A tryptophan in a serine-flanked loop is the most distinctive residue at this site on the target, a polymerase nucleotidyl transferase domain-containing protein from the Terrabacteria group. Beside it lie a partly hydrophobic helix and a short strand. Nothing here is measured: all structures and binding effects are computational predictions.

Target sequence: MIKGSIMKLKQLLFKKRKEILRIAAKHGAYNIRIFGSVARGEDNENSDIDFLIDYDLSKTSSWFPMGLIVELETLLKHKVDIATDDSLHEFIRDKILEEAIKL

Starting minibinder, 94 residues: MSEIELEELFGKRFIKALKELKEGEEAYEIFKKRVSELDEKEREDMGYFVGRVEEDPELIEKARRWISRLPDEEKRESRMVLLKLVEKVVKKLQ

Computed backbone of the complex, before any changes:
């Protein structure tokens, strides 16, 4: 049963999928996945949205991913964090990759 | 670039702290020169980085990793100088 008819963040992300992917591509990011509380369905209205991404260095600025984070936070009205496969801690990497949901 | 323009990009608090480093005016002049050499998109992205880094200092190591992977040696060196100055300011503000 959908809890209280309140839209979970996962549903919001898929509703805005085209916009998220367009913004990501603009900043050189692709293979956009979600993980963490949102991917597990454990989010609340104050939850961060955790994205796992790949990127193309030839299309990113030196200060990547700050522009991407700011634009996504503007679109989604939630705090956003960005991770890449090579930035994951060894001890949590497998868990994150298992729970990740491709957007 | 004028001081007003730098304050609009990076905030008055950051610019004041930059000027108050032990390196003083030399650090500020280096920062201004290197930022002026960036294109508009790069400056905007750097502004967003600086705006978040005080509350999330782990972003410094993330930025160092991104910058160290840049293929252009001259660009890599220039950005590392800027990152080191940002790191010093953040440490001063803590």
């Amino acid at each position: 049963m959908i809890k209280g008819s309140i839209m979970k963040l996962k549903q919001l992300l898929f509703k805005k999928r085209k916009e998220i992917l367009r913004i990501a591509a603009k900043h050189g990011a692709y293979n956009i996945r979600i993980f963490g509380s949102v991917a597990r369905g454990e989010d609340n209205e104050n939850s961060d949205i955790d994205f796992l991404i790949d990127y193309d260095l030839s299309k990113t600025s030196s200060w990547f991913p700050m522009g991407l984070i700011v634009e996504l936070e503007t679109l989604l009205k939630h705090k956003v964090d960005i991770a890449t496969d090579d930035s994951l801690h060894e001890f949590i990497r497998d868990k994150i990759l298992e729970e990740a949901i491709k957007l | 670039m004028s001081e007003i323009e730098l304050e609009e990009l990076f905030g008055k608090r950051f610019i004041k702290a930059l000027k108050e480093l032990k390196e003083g005016e030399e650090a500020y002049e280096i920062f201004k020169k290197r930022v002026s050499e960036l294109d508009e998109k790069e400056r905007e992205d750097m502004g967003y980085f600086v705006g978040r880094v005080e509350e999330d200092p782990e972003l410094i190591e993330k930025a160092r990793r991104w910058i160290s992977r840049l293929p252009d040696e001259e660009k890599r060196e220039s950005r590392m100088v800027l990152l080191k100055l940002v790191e010093k300011v953040v440490k001063k503000l803590q």

Each round makes substitutions in the parent sequence, meaning the best design so far, and is compared with it.

Q: What does E42H, in binder helix 4, do?

A: It is predicted to impair binding. The glutamate rests against target S61 and S62 and hydrogen-bonds to S62 and W63. Histidine probably cannot reproduce those bonds, though the variant cannot be placed reliably enough to tell.

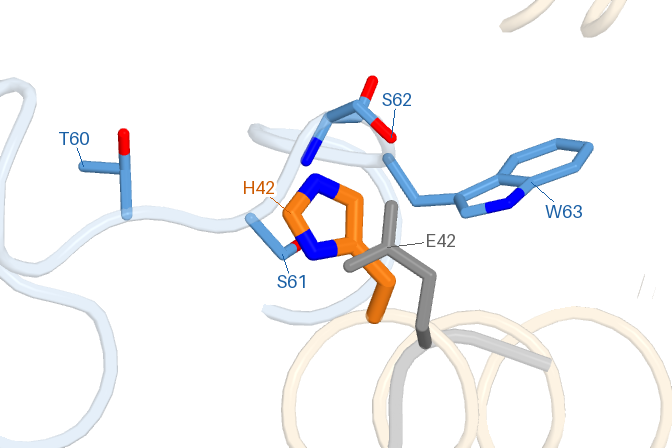
E42H is shown near target T60, S61, S62 and W63, with the old side chain gray, the new one orange and target residues blue. Dashes in these pictures mark polar contacts in a single prediction; the text goes by what most predictions agree on, which may be fewer bonds.

Q: How do M46S and Y48F, both in helix 4, fare?

A: Together they are predicted to diminish binding. Binder M46 touches target W63, while Y48 covers target M66, G67 and V70. The pair removes hydrophobic bulk and a hydroxyl, but the variant's pose is uncertain and neither loss can be singled out.

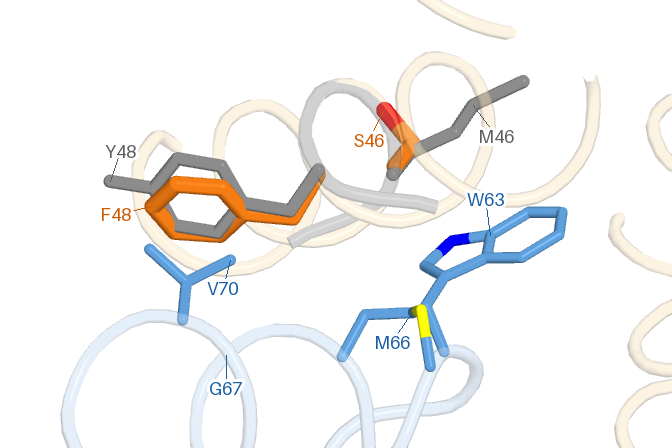
M46S and Y48F are overlaid on the earlier pose beside target W63, M66, G67 and V70.

Q: What follows from I67L in helix 5?

A: The substitution is predicted to impair binding. Both isomers contact target W63, and binder K41 and L83 even gain interactions, so the contacts do not explain the result.

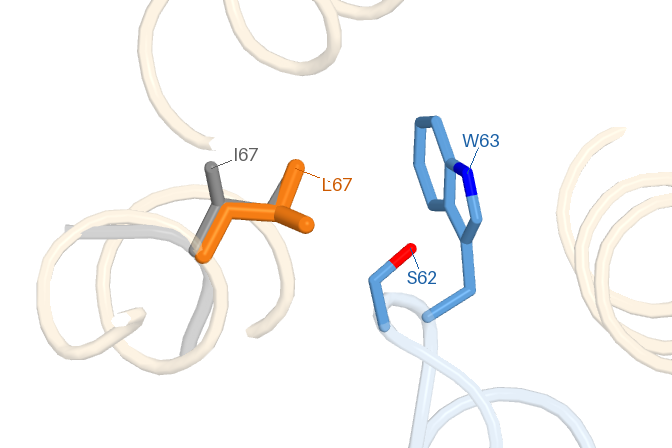
I67L appears by target S62 and W63, with the old binder laid onto the new pose.

Q: What about D56R, in the loop between helices 4 and 5?

A: It is predicted to boost binding greatly, and the variant becomes the parent sequence. Aspartate makes no lasting contact, whereas arginine forms salt bridges with target E73 and D81 and hydrogen-bonds to the V80 backbone. Its reach and positive charge appear to suit this acidic patch, despite lying against the similarly charged target K79.

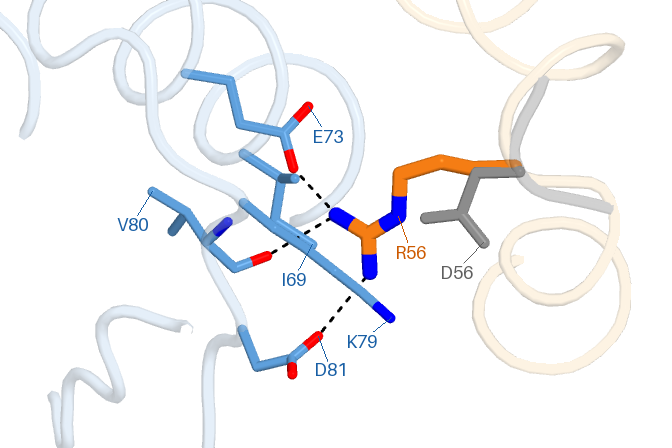
D56R is shown among target E73, K79, V80 and D81, with the old binder laid onto the new pose.

Q: How does R79L in helix 6 compare?

A: It is predicted to diminish binding sharply. Leucine still touches target S62 and W63 but cannot supply arginine's hydrogen bond to S62. Binder E42 also loses bonds to that loop, suggesting that packing alone cannot replace this polar network.

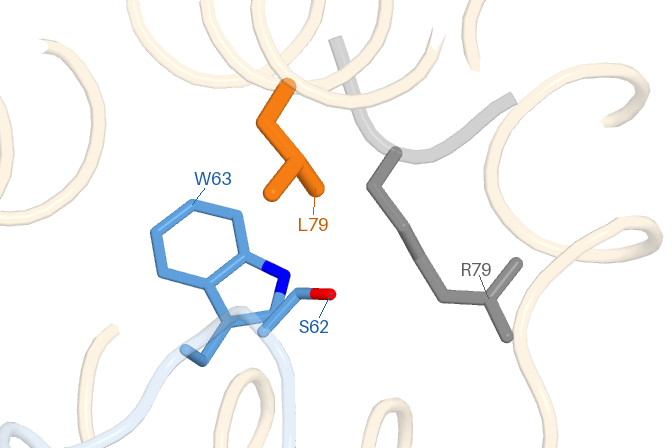
R79L is drawn beside target S62 and W63.

Q: What happens with E44M in helix 4 and L70V in the loop after helix 5?

A: This pair is predicted to impair binding severely. Binder E44 only grazes target K26, and methionine finds no steady partner. Valine retains leucine's contact with target S62, while binder E42 loses its hydrogen bond to target W63. Either substitution could be responsible.

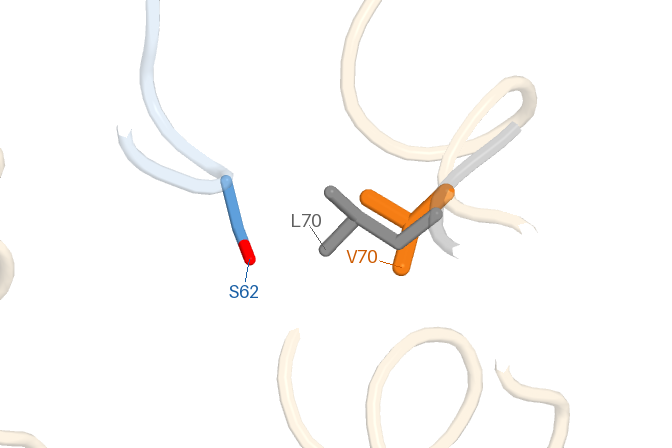
L70V is shown next to target S62.

Q: What do K62R and I67F do in helix 5?

A: They are predicted to diminish binding greatly. Arginine keeps lysine's hydrogen bond to the target I82 backbone but gives up packing against M66 and I69. Phenylalanine touches target S62 as well as W63. Lost packing or added ring bulk could account for the decline.

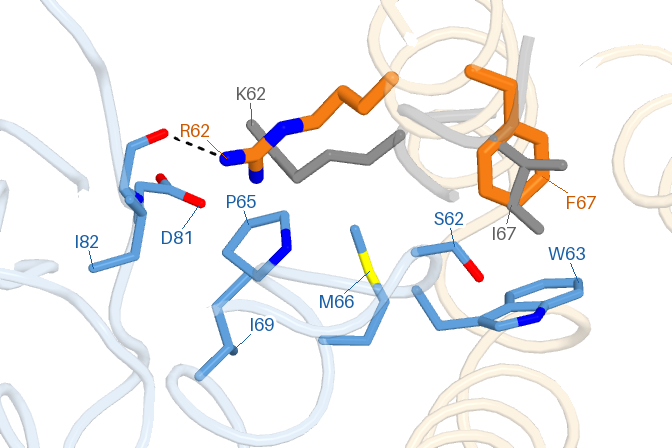
K62R and I67F appear with target S62, W63, M66, I69 and I82.

Q: What is the effect of L83V in helix 6?

A: Valine is predicted to impair binding. It settles against target W63, which leucine merely brushes, so the contacts offer no clear reason.

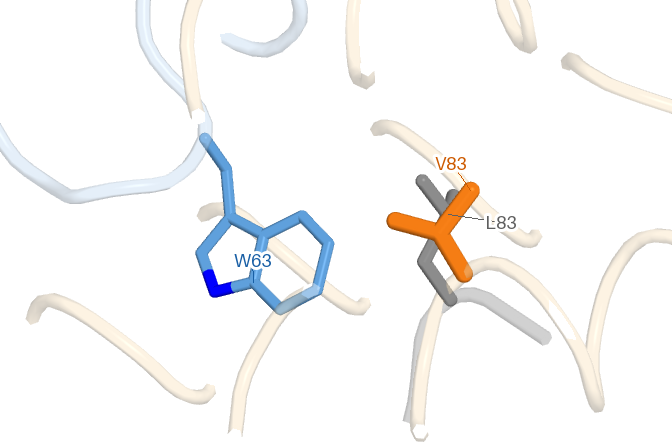
L83V is drawn beside target W63.

Q: How do M46G in helix 4 and R56K in the following loop fare?

A: The combination is predicted to impair binding strongly. Glycine leaves little of methionine's contact with target W63 and may destabilize the helix. Lysine keeps the salt bridge to target E73 but loses arginine's links to D81 and V80. Both losses plausibly matter, though this round cannot separate them.

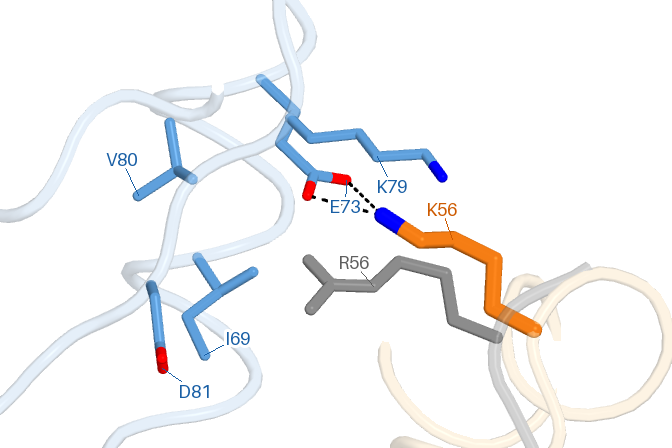
R56K is shown near target E73, K79, V80 and D81.

Q: What comes of M46F in helix 4 with R69Q in helix 5?

A: Predicted binding is essentially unchanged, and the parent sequence stays. Phenylalanine, like methionine, lies against target W63, while glutamine drops the salt bridge to target D86. That bridge may be dispensable, or the two effects may cancel.

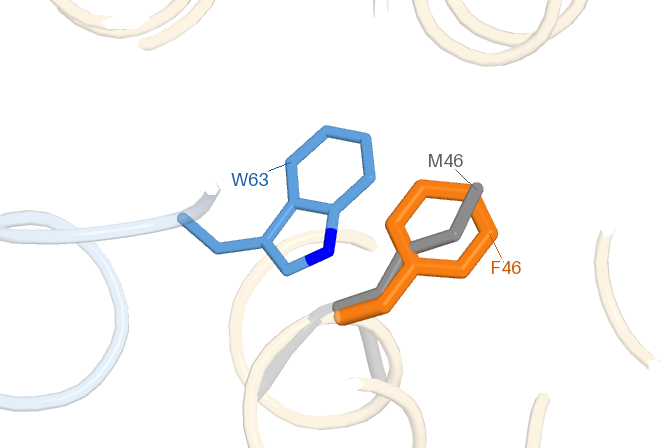
M46F appears alongside target W63.

Q: What about I4G in helix 1 with E42D in helix 4?

A: These are predicted to improve binding, and both enter the parent sequence. Binder position 4 has no steady target contact before or after. Aspartate keeps the hydrogen bonds to target S62, though not the one to W63, and binder W66 gains a bond to the target S62 backbone. The shorter acid may fit this loop better, but its contribution is not isolated.

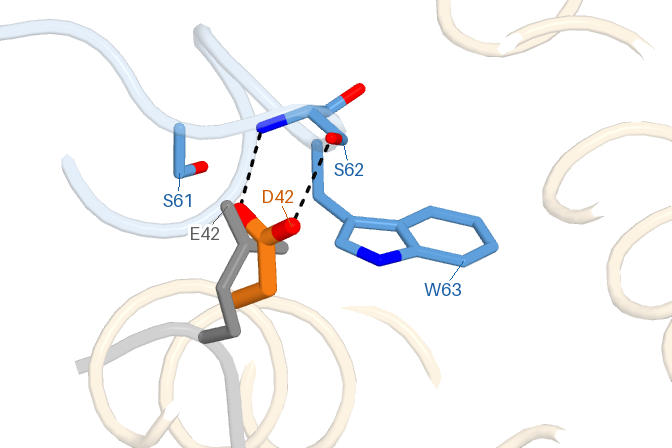
E42D is drawn with target S61, S62 and W63.

Q: What does I67K do in helix 5?

A: Lysine is predicted to diminish binding. It loses isoleucine's contact with target W63, probably because a charged tip suits this hydrophobic spot poorly. Since leucine also falls short, shape seems to matter too.

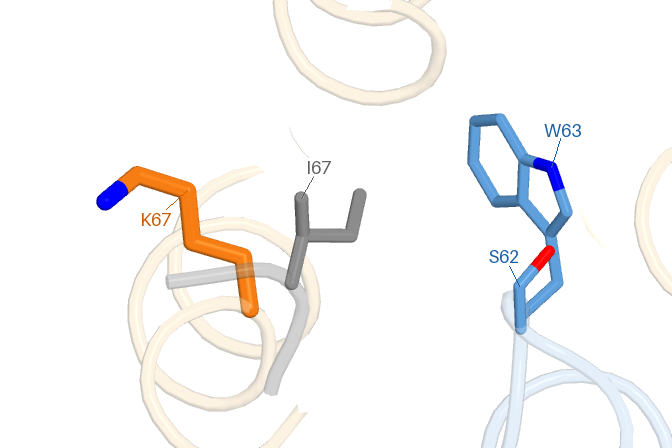
I67K is shown near target S62 and W63.

Q: How does Y48L in helix 4 compare?

A: It is predicted to boost binding and is carried forward. Leucine preserves tyrosine's contacts with target G67 and V70 and adds E71. A compact aliphatic group may nestle more easily against this helix, where glycine leaves the surface open.

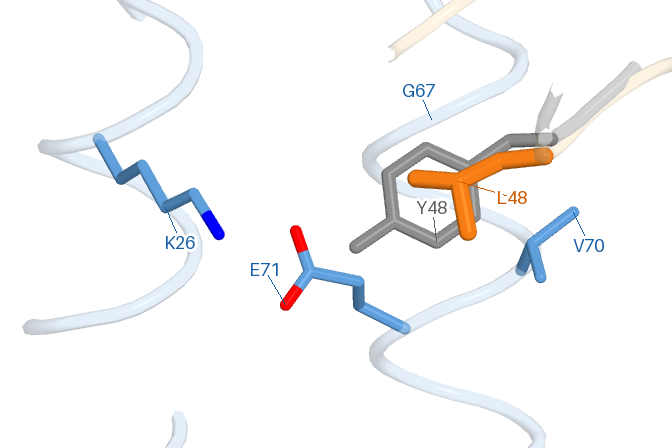
Y48L appears with target K26, G67, V70 and E71.

Q: What follows from R52D in helix 4?

A: The charge reversal is predicted to impair binding severely. Contact with target V70 persists, but the salt bridge to target E73 gives way to two neighbouring negative charges, making repulsion a likely cause.

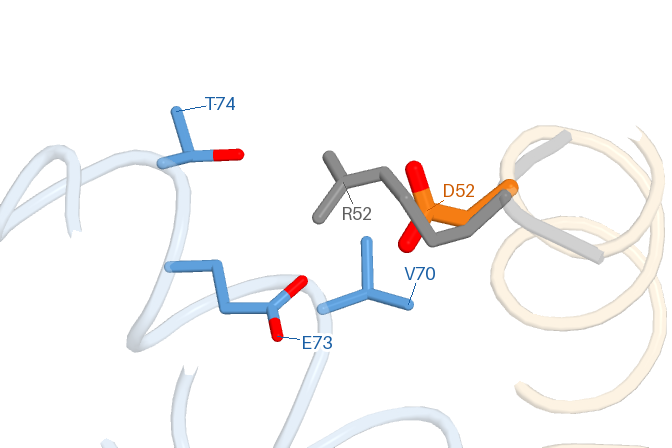
R52D is drawn beside target V70, E73 and T74.

Q: What is the effect of D45K, also in helix 4?

A: It is predicted to diminish binding. Aspartate hydrogen-bonds to target S61, whereas lysine simply leans on target H27, S61 and W63. Broader contact apparently fails to make up for that bond.

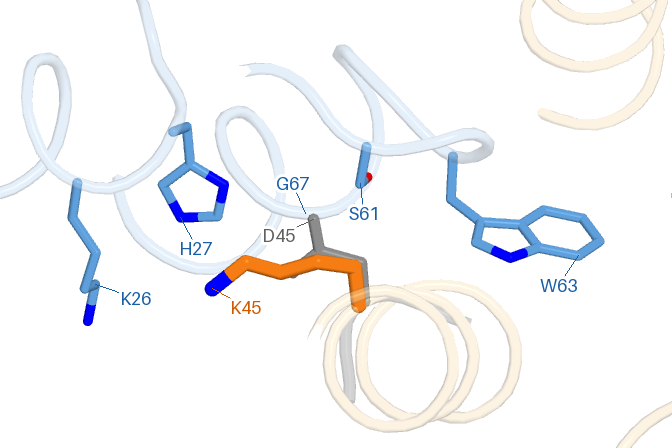
D45K is shown among target K26, H27, S61, W63 and G67.

Q: What happens with R56Y in the loop after helix 4?

A: Tyrosine is predicted to impair binding greatly. It still touches target K79, but the salt bridges to E73 and D81 and the bond to the V80 backbone disappear. Arginine's value therefore seems to lie in charge and hydrogen bonding more than size.

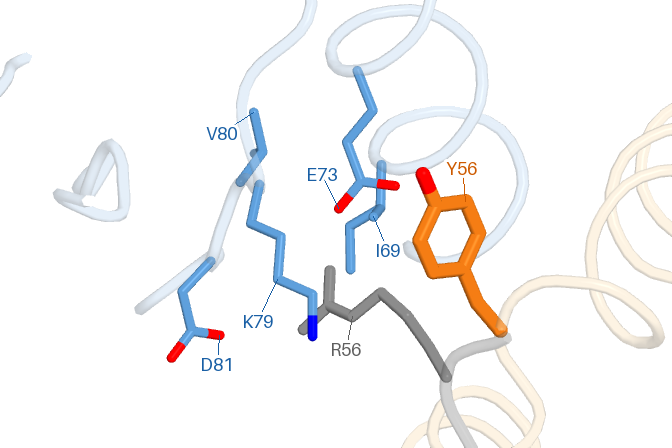
R56Y appears near target E73, K79, V80 and D81.

Q: How do L59V and W66M, both in helix 5, fare?

A: Together they are predicted to diminish binding sharply. Valine maintains leucine's contact with target M66. Tryptophan spans target Y55, L57, T60, S62 and F64 and hydrogen-bonds to the S61 backbone, while methionine reaches only Y55 and F64. Losing the broad ring is the likelier cause, although it is not tested alone.

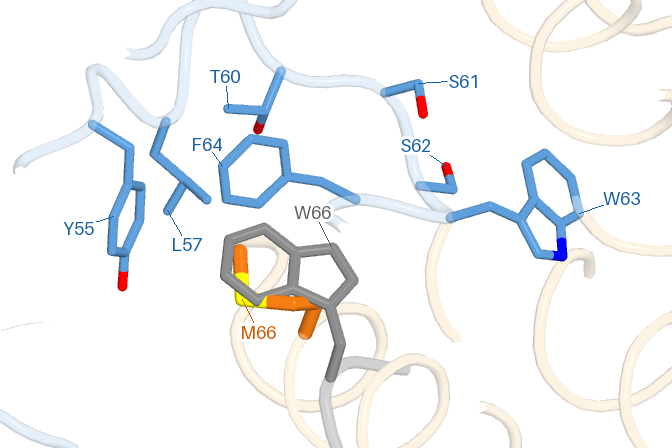
W66M is drawn with target Y55, L57, T60, S61, S62 and F64.

The best design overall carries I4G, E42D, Y48L and D56R, which together are predicted to improve binding greatly over the start. Its interface is modelled with confidence.

Final sequence: MSEGELEELFGKRFIKALKELKEGEEAYEIFKKRVSELDEKDREDMGLFVGRVEERPELIEKARRWISRLPDEEKRESRMVLLKLVEKVVKKLQ

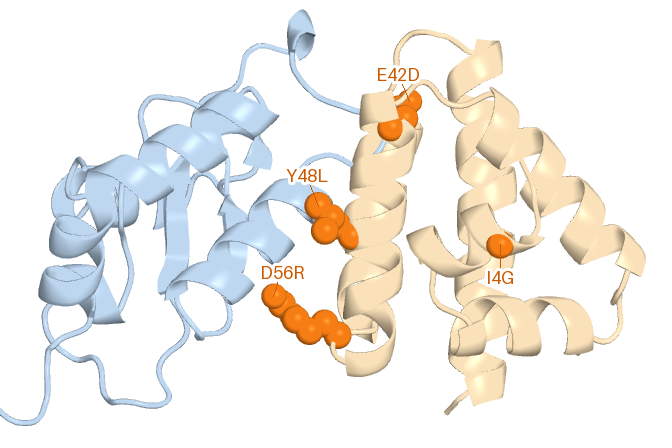
The final complex shows the target in pale blue and the binder in pale orange, with side chains that differ from the start as orange spheres.

The predictions favor a binder that surrounds target W63 with hydrophobic side chains, here M46, F49, I67 and L82, and spreads the broad ring of binder W66 across the adjoining surface. Target S61 and S62 call for hydrogen-bond partners, supplied by binder D42, D45 and R79. Along the target helix, the models favor leucine at binder position 48, while binder K62 packs there and reaches the strand backbone. Binder arginines at 52 and 56 complement target E73, with the latter also reaching target D81.

The predictions argue against an acid facing target E73, an uncharged ring at binder position 56, and replacing binder I67 with leucine or lysine or L83 with valine. They also disfavor trading hydrogen bonds to the target's serines for packing alone.